UPF0122 protein DCY72_05135, from Oscillospiraceae, poses a problem of mixed chemistry. Its largely helical site interleaves hydrophobic side chains with acidic and basic ones, so a binder must cover nonpolar surface while accommodating the charges beside it.

Target sequence: MNSKPDISLLYDFYAELLKDSQRQVVELYVNEDLSLSEVAEILHISRQGVRDSLGRAERKLYEYEQKLGLLKAYRQRQERDEAVRGLIDKIKHTESGDITPLLEQIEDLMQLNSD

The starting design was a 94-residue minibinder that met the target with two helices.

Starting sequence: SEEEVIEELQALKEEPEKQQRKFLDVVRELRAYAKAGNAAIAALEEAGGPGSVKVVRDEVRKLVVERLERAHYIKVAIQAWLLYLSLEALRRSN

A model of the two together, with the target as the first chain:
């Protein structure tokens, strides 16, 4: 998982940019979780044809992410939002202590992603 | 045209950063408010004050949480809407 994005998430972002045939193959394989053989049977093509089409679709999805970076930006925002939510919850449950250090942690989180 | 789509996407990418800066400003305001609350608490404790320390502490915490939750929710909602607009711009380019 450390060398390229998950095809499922790339599909969620960029599926509308794929050709209809590529989108159909990825949808069956990813969303319906079908085997290559099951996709091949539904589409009336060879198993190798399915593999080739998935490979082209994956390359195209990766190319869009390289150009646009929407998934990367989304993941970074989601991680920060989750961390901030956790700190707000800690403040909410701080009955007798100083909450200023928790506010400082939120402030630090909002600054770290700029690098 | 392709240039128009690129410009729209670039503008949409800048808006999430604007929302983050707005939220940071709220956090900084609330930290200053909480610090003033600490000073008030210290004064009440020095004076041998009544049970009002708990009242001050509770009121500061409640206001901070309310403001943070509202600002955080608004930021998250706007950023989700901006993502939707980015995806719509991509669809129109295709």
């Amino acid at each position: 998982m450390n060398s390229k994005p998950d095809i499922s998430l790339l599909y969620d972002f960029y599926a509308e940019l794929l050709k209809d045939s590529q989108r159909q193959v990825v949808e069956l394989y990813v969303n319906e979780d079908l085997s290559l053989s099951e996709v091949a049977e539904i589409l009336h093509i060879s198993r190798q044809g399915v593999r080739d089409s998935l490979g082209r679709a994956e390359r195209k999805l990766y190319e869009y992410e390289q150009k646009l970076g929407l998934l990367k930006a989304y993941r970074q925002r989601q991680e920060r939002d989750e961390a901030v939510r956790g700190l707000i919850d800690k403040i909410k449950h701080t009955e007798s202590g100083d909450i200023t250090p928790l506010l400082e942690q939120i402030e630090d989180l909002m600054q770290l992603n700029s690098d | 045209s392709e240039e128009e789509v690129i410009e729209e996407l670039q503008a949409l990418k800048e808006e999430p950063e604007k929302q983050q800066r707005k939220f940071l400003d709220v956090v900084r305001e609330l930290r200053a408010y909480a610090k003033a609350g600490n000073a008030a608490i210290a004064a009440l404790e020095e004076a041998g004050g009544p049970g009002s320390v708990k009242v001050v502490r509770d009121e500061v915490r409640k206001l901070v949480v309310e403001r943070l939750e509202r600002a955080h929710y608004i930021k998250v909602a706007i950023q989700a809407w901006l993502l939707y607009l980015s995806l719509e711009a991509l669809r129109r380019s295709n």

All structures and outcomes were computed, and none was measured in the laboratory. Each trial edited the best design so far, called the reference, which was initially the starting design. Edits always name binder residues.

## Trial 1: Mainly the first helix

For F23Q, V27T, R28W and D58E, the model expected binding to fall sharply. The variant could not be placed reliably on the target. Binder F23 had rested against target V84, I106 and M110, and binder V27 against target I106 and E107, while binder R28 had formed a salt bridge with that glutamate. Making two hydrophobic residues polar and removing the bridge plausibly undermined this helix's grip. Binder D58 had scarcely reached the target.

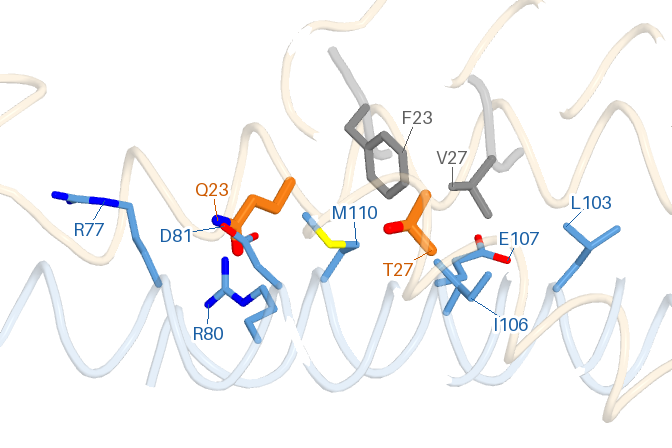
F23Q and V27T, overlaid on the earlier pose near target I106, E107 and M110, with old side chains gray, new ones orange and target residues blue. In every panel, a dashed line is a polar contact in that particular model; a bond that most other predictions lack is treated as absent in the text.

## Trial 2: Positions 13, 65, 72 and 79

The K13F, V65G, H72E and Q79D variant was predicted to bind far less tightly than the reference, and yielded no dependable complex. Binder K13 had hydrogen-bonded to the backbone of target L68, and binder V65 had covered target I91 and K92. Binder H72 and, marginally, Q79 had touched target D81. Lost packing, a flexible glycine within a helix and two new acids near an aspartate could all have contributed.

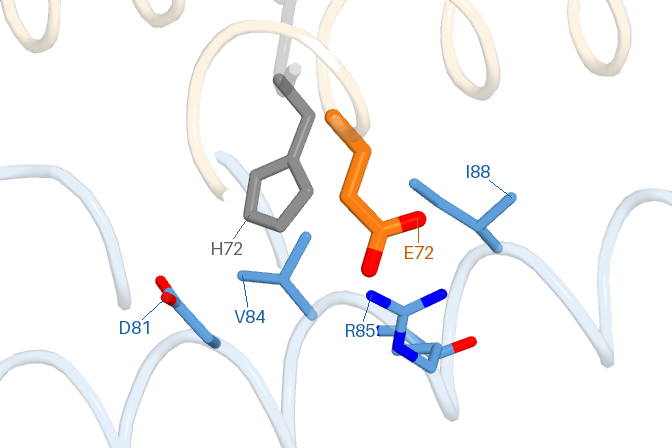
H72E beside target D81, V84, R85 and I88.

## Trial 3: Position 87

The verdict on L87F was improved predicted binding. Late in the binder's second helix, leucine had only grazed target F13, whereas phenylalanine lay against both F13 and D12. The broader ring probably covered this aromatic patch more fully. Elsewhere, binder V5 and L12 gained contacts, while binder Q20 lost its hydrogen bond to target R80. The variant became the reference.

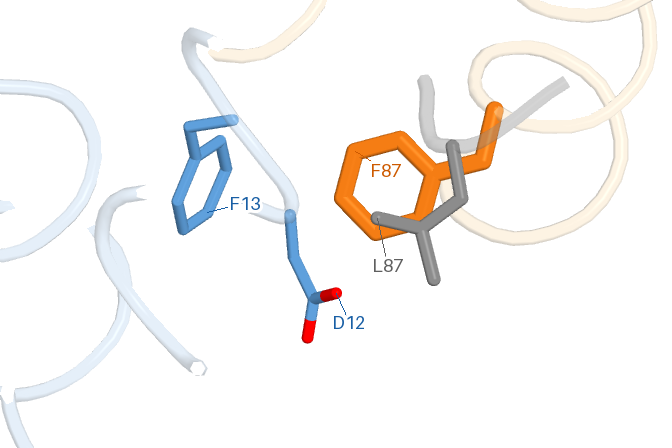
L87F near target D12 and F13, with the old binder overlaid on the new pose.

## Trial 4: Position 12

For L12Q, the model expected binding to hold roughly steady. Leucine in the binder's first helix had touched target F13, but glutamine found no lasting partner. That contact apparently mattered little, a reminder that residues can touch without contributing much. The reference kept L12.

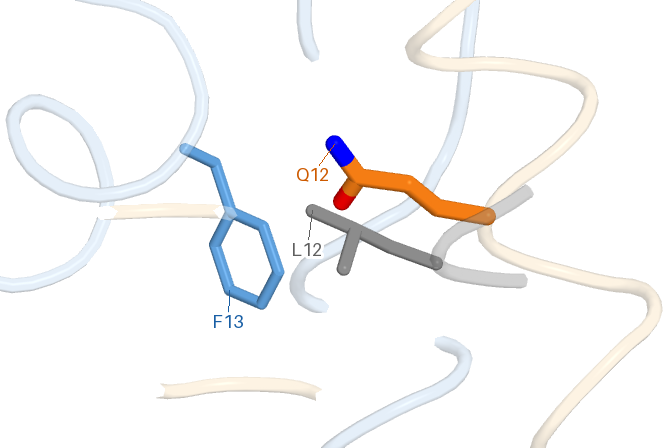
L12Q beside target F13.

## Trial 5: Position 16

The P16Q variant was predicted to bind about as tightly as the reference. Both proline and glutamine, in the first helix, leaned on target R77. Binder L9 and L90 gained contacts while V5 and I6 lost some, suggesting a reshuffling without net benefit. The edit was not carried forward.

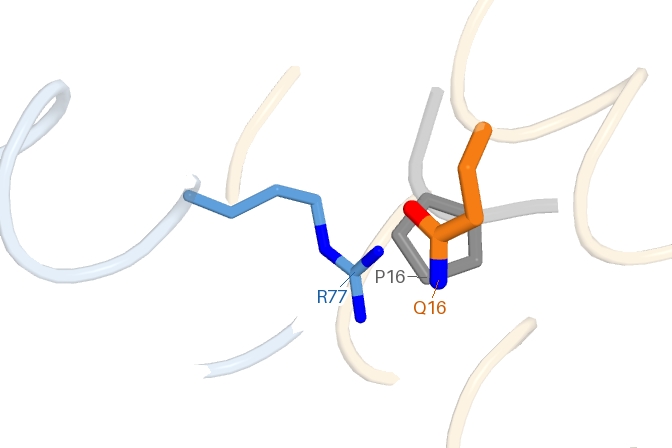
P16Q beside target R77.

## Trial 6: Positions 5, 24, 72 and 75

Together, V5M, L24R, H72F and K75Y brought improved predicted binding. In the second helix, binder F72 gave up histidine's hydrogen bond to the backbone of target D81 but spread across target D81, V84, R85 and I88. Binder Y75 traded lysine's salt bridge with target D81 for packing against target M110.

In the first helix, binder R24 left target E107, stayed against M110 and Q111, and added a hydrogen bond to the latter. Binder M5 retained target L17 but not E16. Greater nonpolar coverage may have outweighed the lost polar bonds, although no single edit could be credited. All four entered the reference.

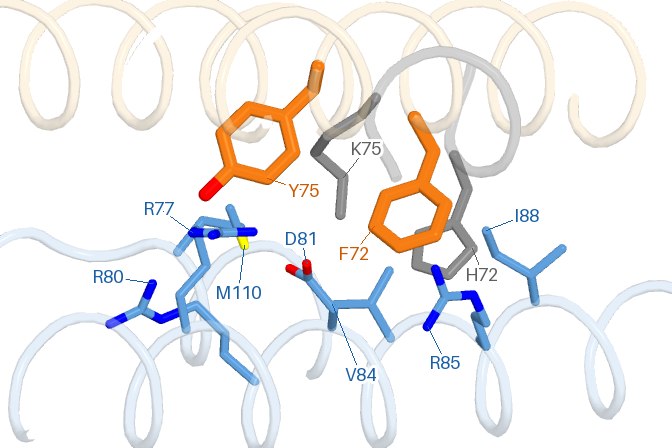
H72F and K75Y among target D81, V84, R85, I88 and M110.

## Trial 7: Positions 2, 31, 69 and 72

For E2A, R31D, E69V and F72Y, the model expected binding to fall. Three salt bridges disappeared: binder E2 with target K67, binder R31 with target E107, and binder E69 with target K92. The new D31 also faced target E104 and E107, where repulsion was likely. Binder Y72 added hydrogen bonds to target D81, but these evidently could not rescue the set. The reference stood.

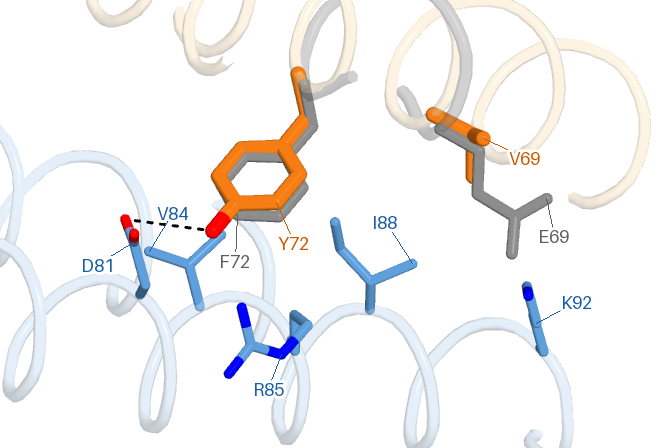
F72Y and E69V near target D81, V84, R85, I88 and K92.

## Trial 8: Positions 2, 17, 35 and 69

The E2A, E17R, K35P and E69P variant was predicted to bind much less tightly than the reference. No trustworthy pose emerged. Binder E2 and E69 had paired with target lysines, binder E17 had touched target L112, and binder K35 had only brushed target T100. Proline lacks the amide hydrogen needed for helical hydrogen bonding, so placing one in each helix may have distorted the scaffold, besides the cost of removing two salt bridges.

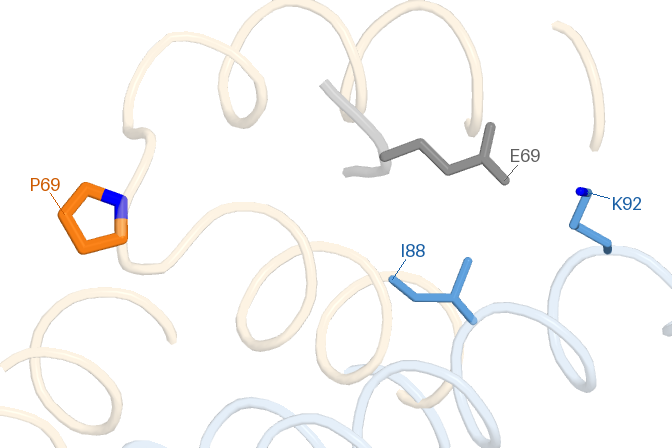
E69P near target I88 and K92, with the variant overlaid on the earlier pose.

## Trial 9: Positions 28, 35, 65 and 72

The result for R28H, K35S, V65T and F72E was poorer predicted binding. Binder E72 formed a salt bridge with target R85 but no longer covered V84. Binder T65 lost target I91, and binder H28 offered target E107 a hydrogen bond in place of a salt bridge. Position 35 remained peripheral. One new ion pair apparently did not repay these losses, and the edits were dropped.

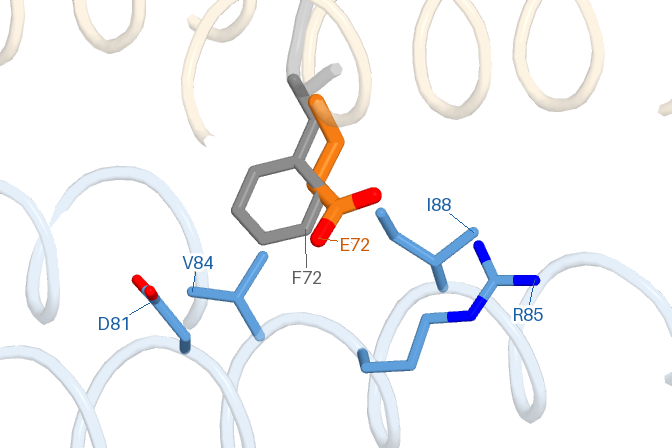
F72E beside target D81, V84, R85 and I88.

## Trial 10: Positions 24, 69, 72 and 94

For R24L, E69Q, F72E and N94E, the model expected binding to fall steeply. Binder E72 again paired with target R85, but also sat close to acidic D81. At the binder's terminus, E94 replaced a backbone hydrogen bond to target E16 with another meeting of like charges. Binder Q69 lost the bridge to target K92, and binder L24 the hydrogen bond to target Q111. Repulsion probably compounded the missing bonds, and the reference was retained.

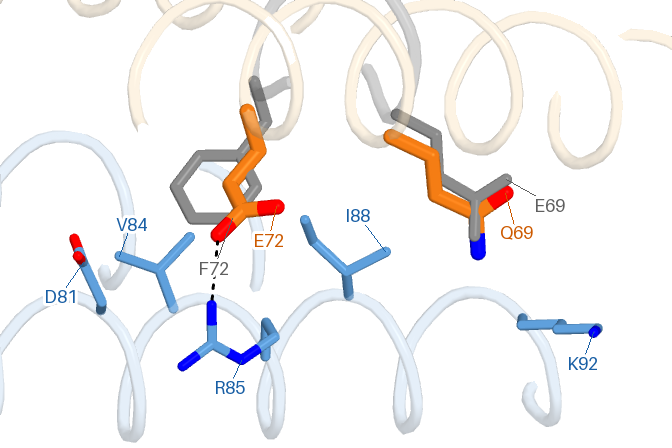
F72E and E69Q near target D81, V84, R85, I88 and K92.

## Trial 11: Position 83

The L83A variant was predicted to bind less tightly than the reference. Leucine in the second helix had rested on target Y74, whereas alanine made no persistent contact, presumably because its methyl group was too short. Binder L90 also came away from target L17 and L70. Leucine was kept.

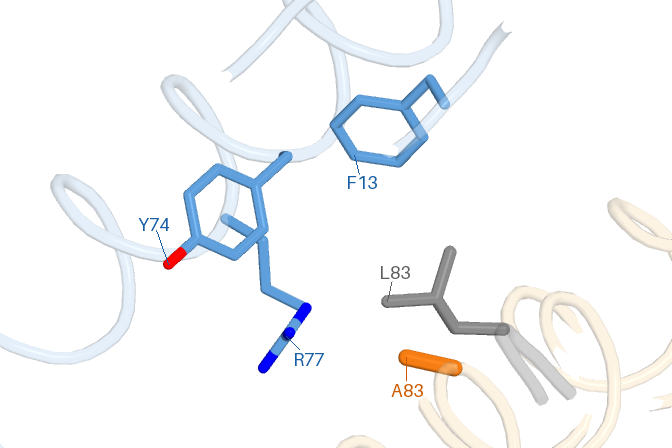
L83A near target F13, Y74 and R77.

## Trial 12: Position 76

The verdict on V76D was poorer predicted binding. Valine in the second helix had only skimmed target D81 and R85, but aspartate put a negative charge beside D81. Repulsion was the likely cause, suggesting that even a lightly engaged position can restrict the choice of charge. Valine remained.

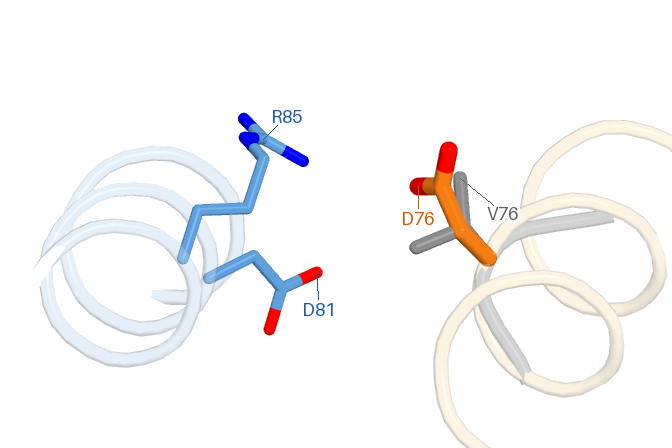
V76D near target D81 and R85, with the old binder overlaid on the new pose.

## Trial 13: Position 79

For Q79S, the model expected binding to fall. Both side chains met target R77 from the second helix, so the local contacts did not explain the result. Serine's smaller surface or weaker helix preference might have mattered. The reference kept glutamine.

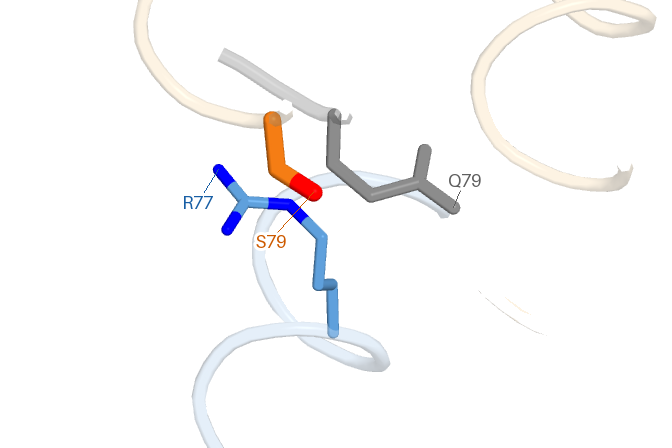
Q79S beside target R77.

## Trial 14: Positions 24, 35, 87 and 91

The R24H, K35R, F87V and R91M variant was predicted to bind less tightly than the reference. Binder H24 still lay against target M110 and Q111 but made no hydrogen bond, and the small V87 hardly reached target F13. Binder R35 gained a salt bridge with target E104, and binder M91 settled against target E16. Those gains apparently fell short, and the set was discarded.

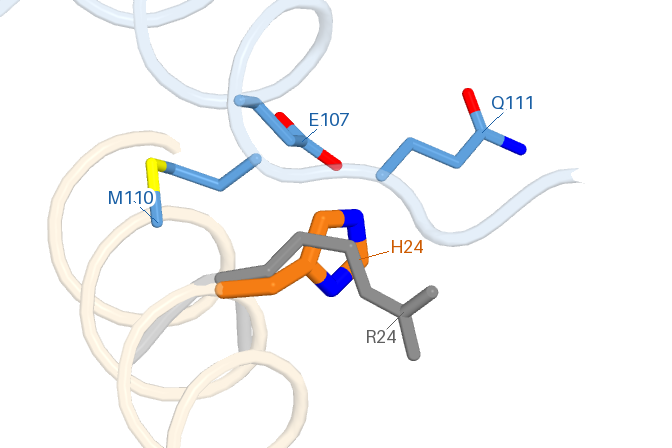
R24H near target E107, M110 and Q111.

## Trial 15: Positions 2, 6, 17 and 61

Together, E2D, I6V, E17W and R61K gave poorer predicted binding. Binder K61 hydrogen-bonded to the backbone of target K92 and T94, but lacked arginine's packing against I91, K92 and T94. The shorter binder D2 lost the bridge to target K67. Binder V6 lost a faint contact, and binder W17 met target N113 instead of L112. Preserving charge had not preserved contacts, and the reference stood.

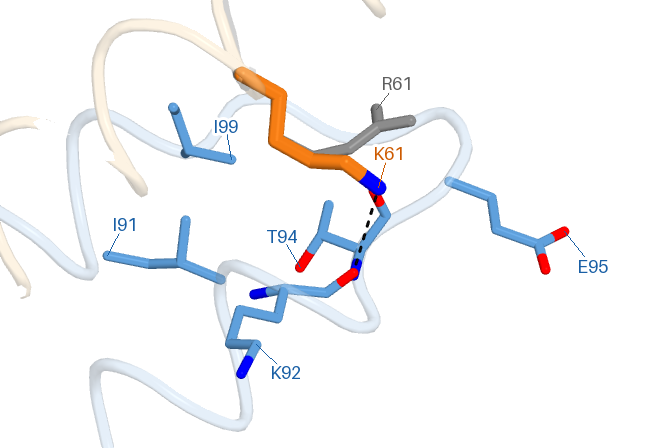
R61K near target I91, K92, T94, E95 and I99.

## Trial 16: Positions 5, 24, 72 and 87

For M5V, R24L, F72H and F87L, the model expected binding to fall. These reversions left only K75Y of the accepted edits, so that tyrosine alone could not account for the reference's advantage. Binder V5 lost target L17, and binder L24 lost the hydrogen bond to target Q111. Binder H72 and L87 kept the same partners as the phenylalanines, though perhaps covering them less well. The reversions were not adopted.

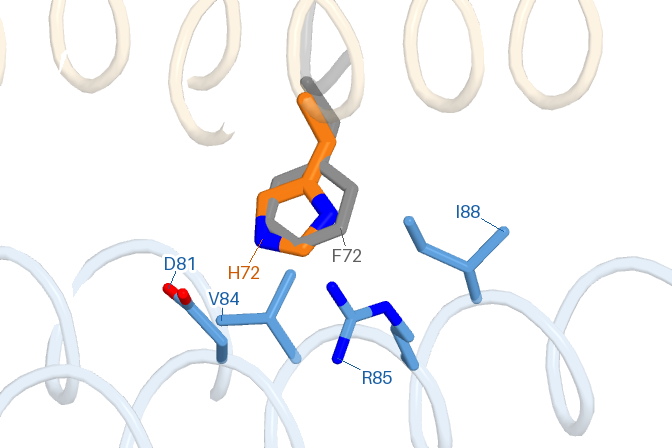
F72H beside target D81, V84, R85 and I88.

## Trial 17: Position 83

The L83I variant was predicted to bind less tightly than the reference. Isoleucine still touched target Y74, so contact alone did not account for leucine's advantage over both substitutes. Branching near the backbone may have suited the helix or the fit less well. Binder L90 lost target L70, but that had happened with many unrelated edits. Leucine stayed.

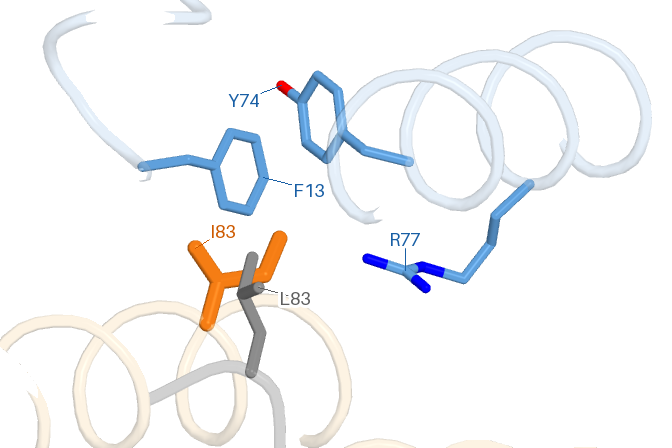
L83I near target F13, Y74 and R77.

## Trial 18: Positions 35, 38, 61 and 87

The result for K35Y, N38R, R61N and F87R was poorer predicted binding. Binder R38 turned a hydrogen bond with target D98 into a salt bridge, while binder Y35 remained marginal. Binder N61 left target I91, K92 and T94 for I99 and the backbone of E95 and G97. Binder R87 abandoned target F13. The lost packing plausibly outweighed the new bonds, and the reference was unchanged.

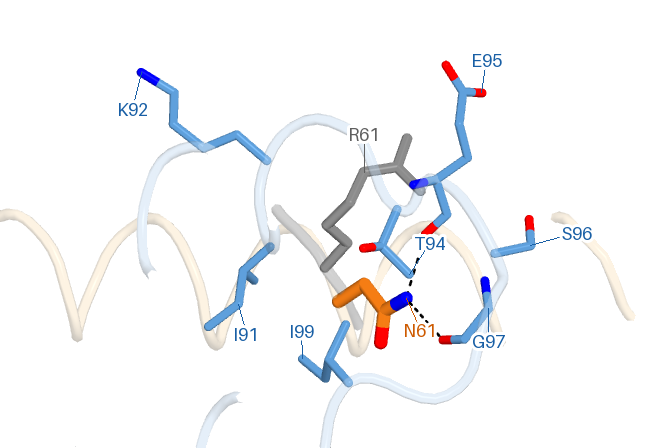
R61N among target I91, K92, T94, E95, G97 and I99.

## What the target asked of a binder

The best design came from trial 6 and carried V5M, L24R, H72F, K75Y and L87F. Its interface was modelled with confidence, and it was predicted to bind more tightly than the starting design.

Final sequence: SEEEMIEELQALKEEPEKQQRKFRDVVRELRAYAKAGNAAIAALEEAGGPGSVKVVRDEVRKLVVERLERAFYIYVAIQAWLLYLSFEALRRSN

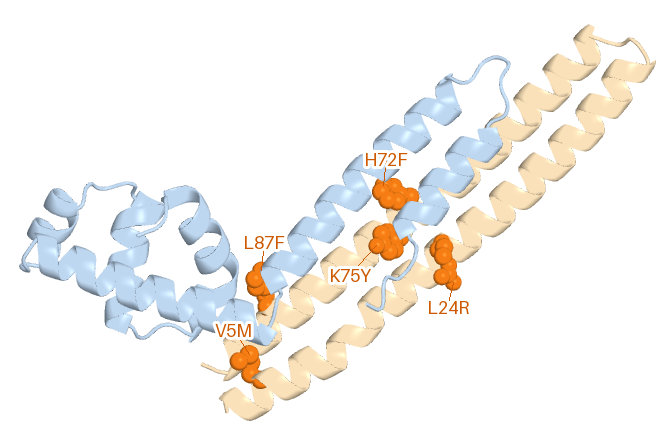
The final complex, with the target pale blue, the binder pale orange and side chains that differ from the start as orange spheres.

The predictions favored a hydrophobic center, with binder F23, V27, V65, F72 and Y75 covering target V84, I88, I91, I106 and M110. Single edits gave the clearest preferences: phenylalanine at binder position 87 against target F13, leucine at 83 against target Y74, and glutamine over serine at 79. Binder positions 12 and 16 tolerated glutamine.

Around that center, mostly on the evidence of grouped edits, the predictions favored long, complementary side chains. Binder R28 and R31 faced target E107, binder E2 and E69 paired with target K67 and K92, and binder R24 and R61 combined packing with hydrogen bonds to target Q111 and the T94 backbone. They argued against placing acids near target E16, D81, E104 or E107, introducing proline or glycine into the contacting helices, and giving up hydrophobic coverage for an extra salt bridge.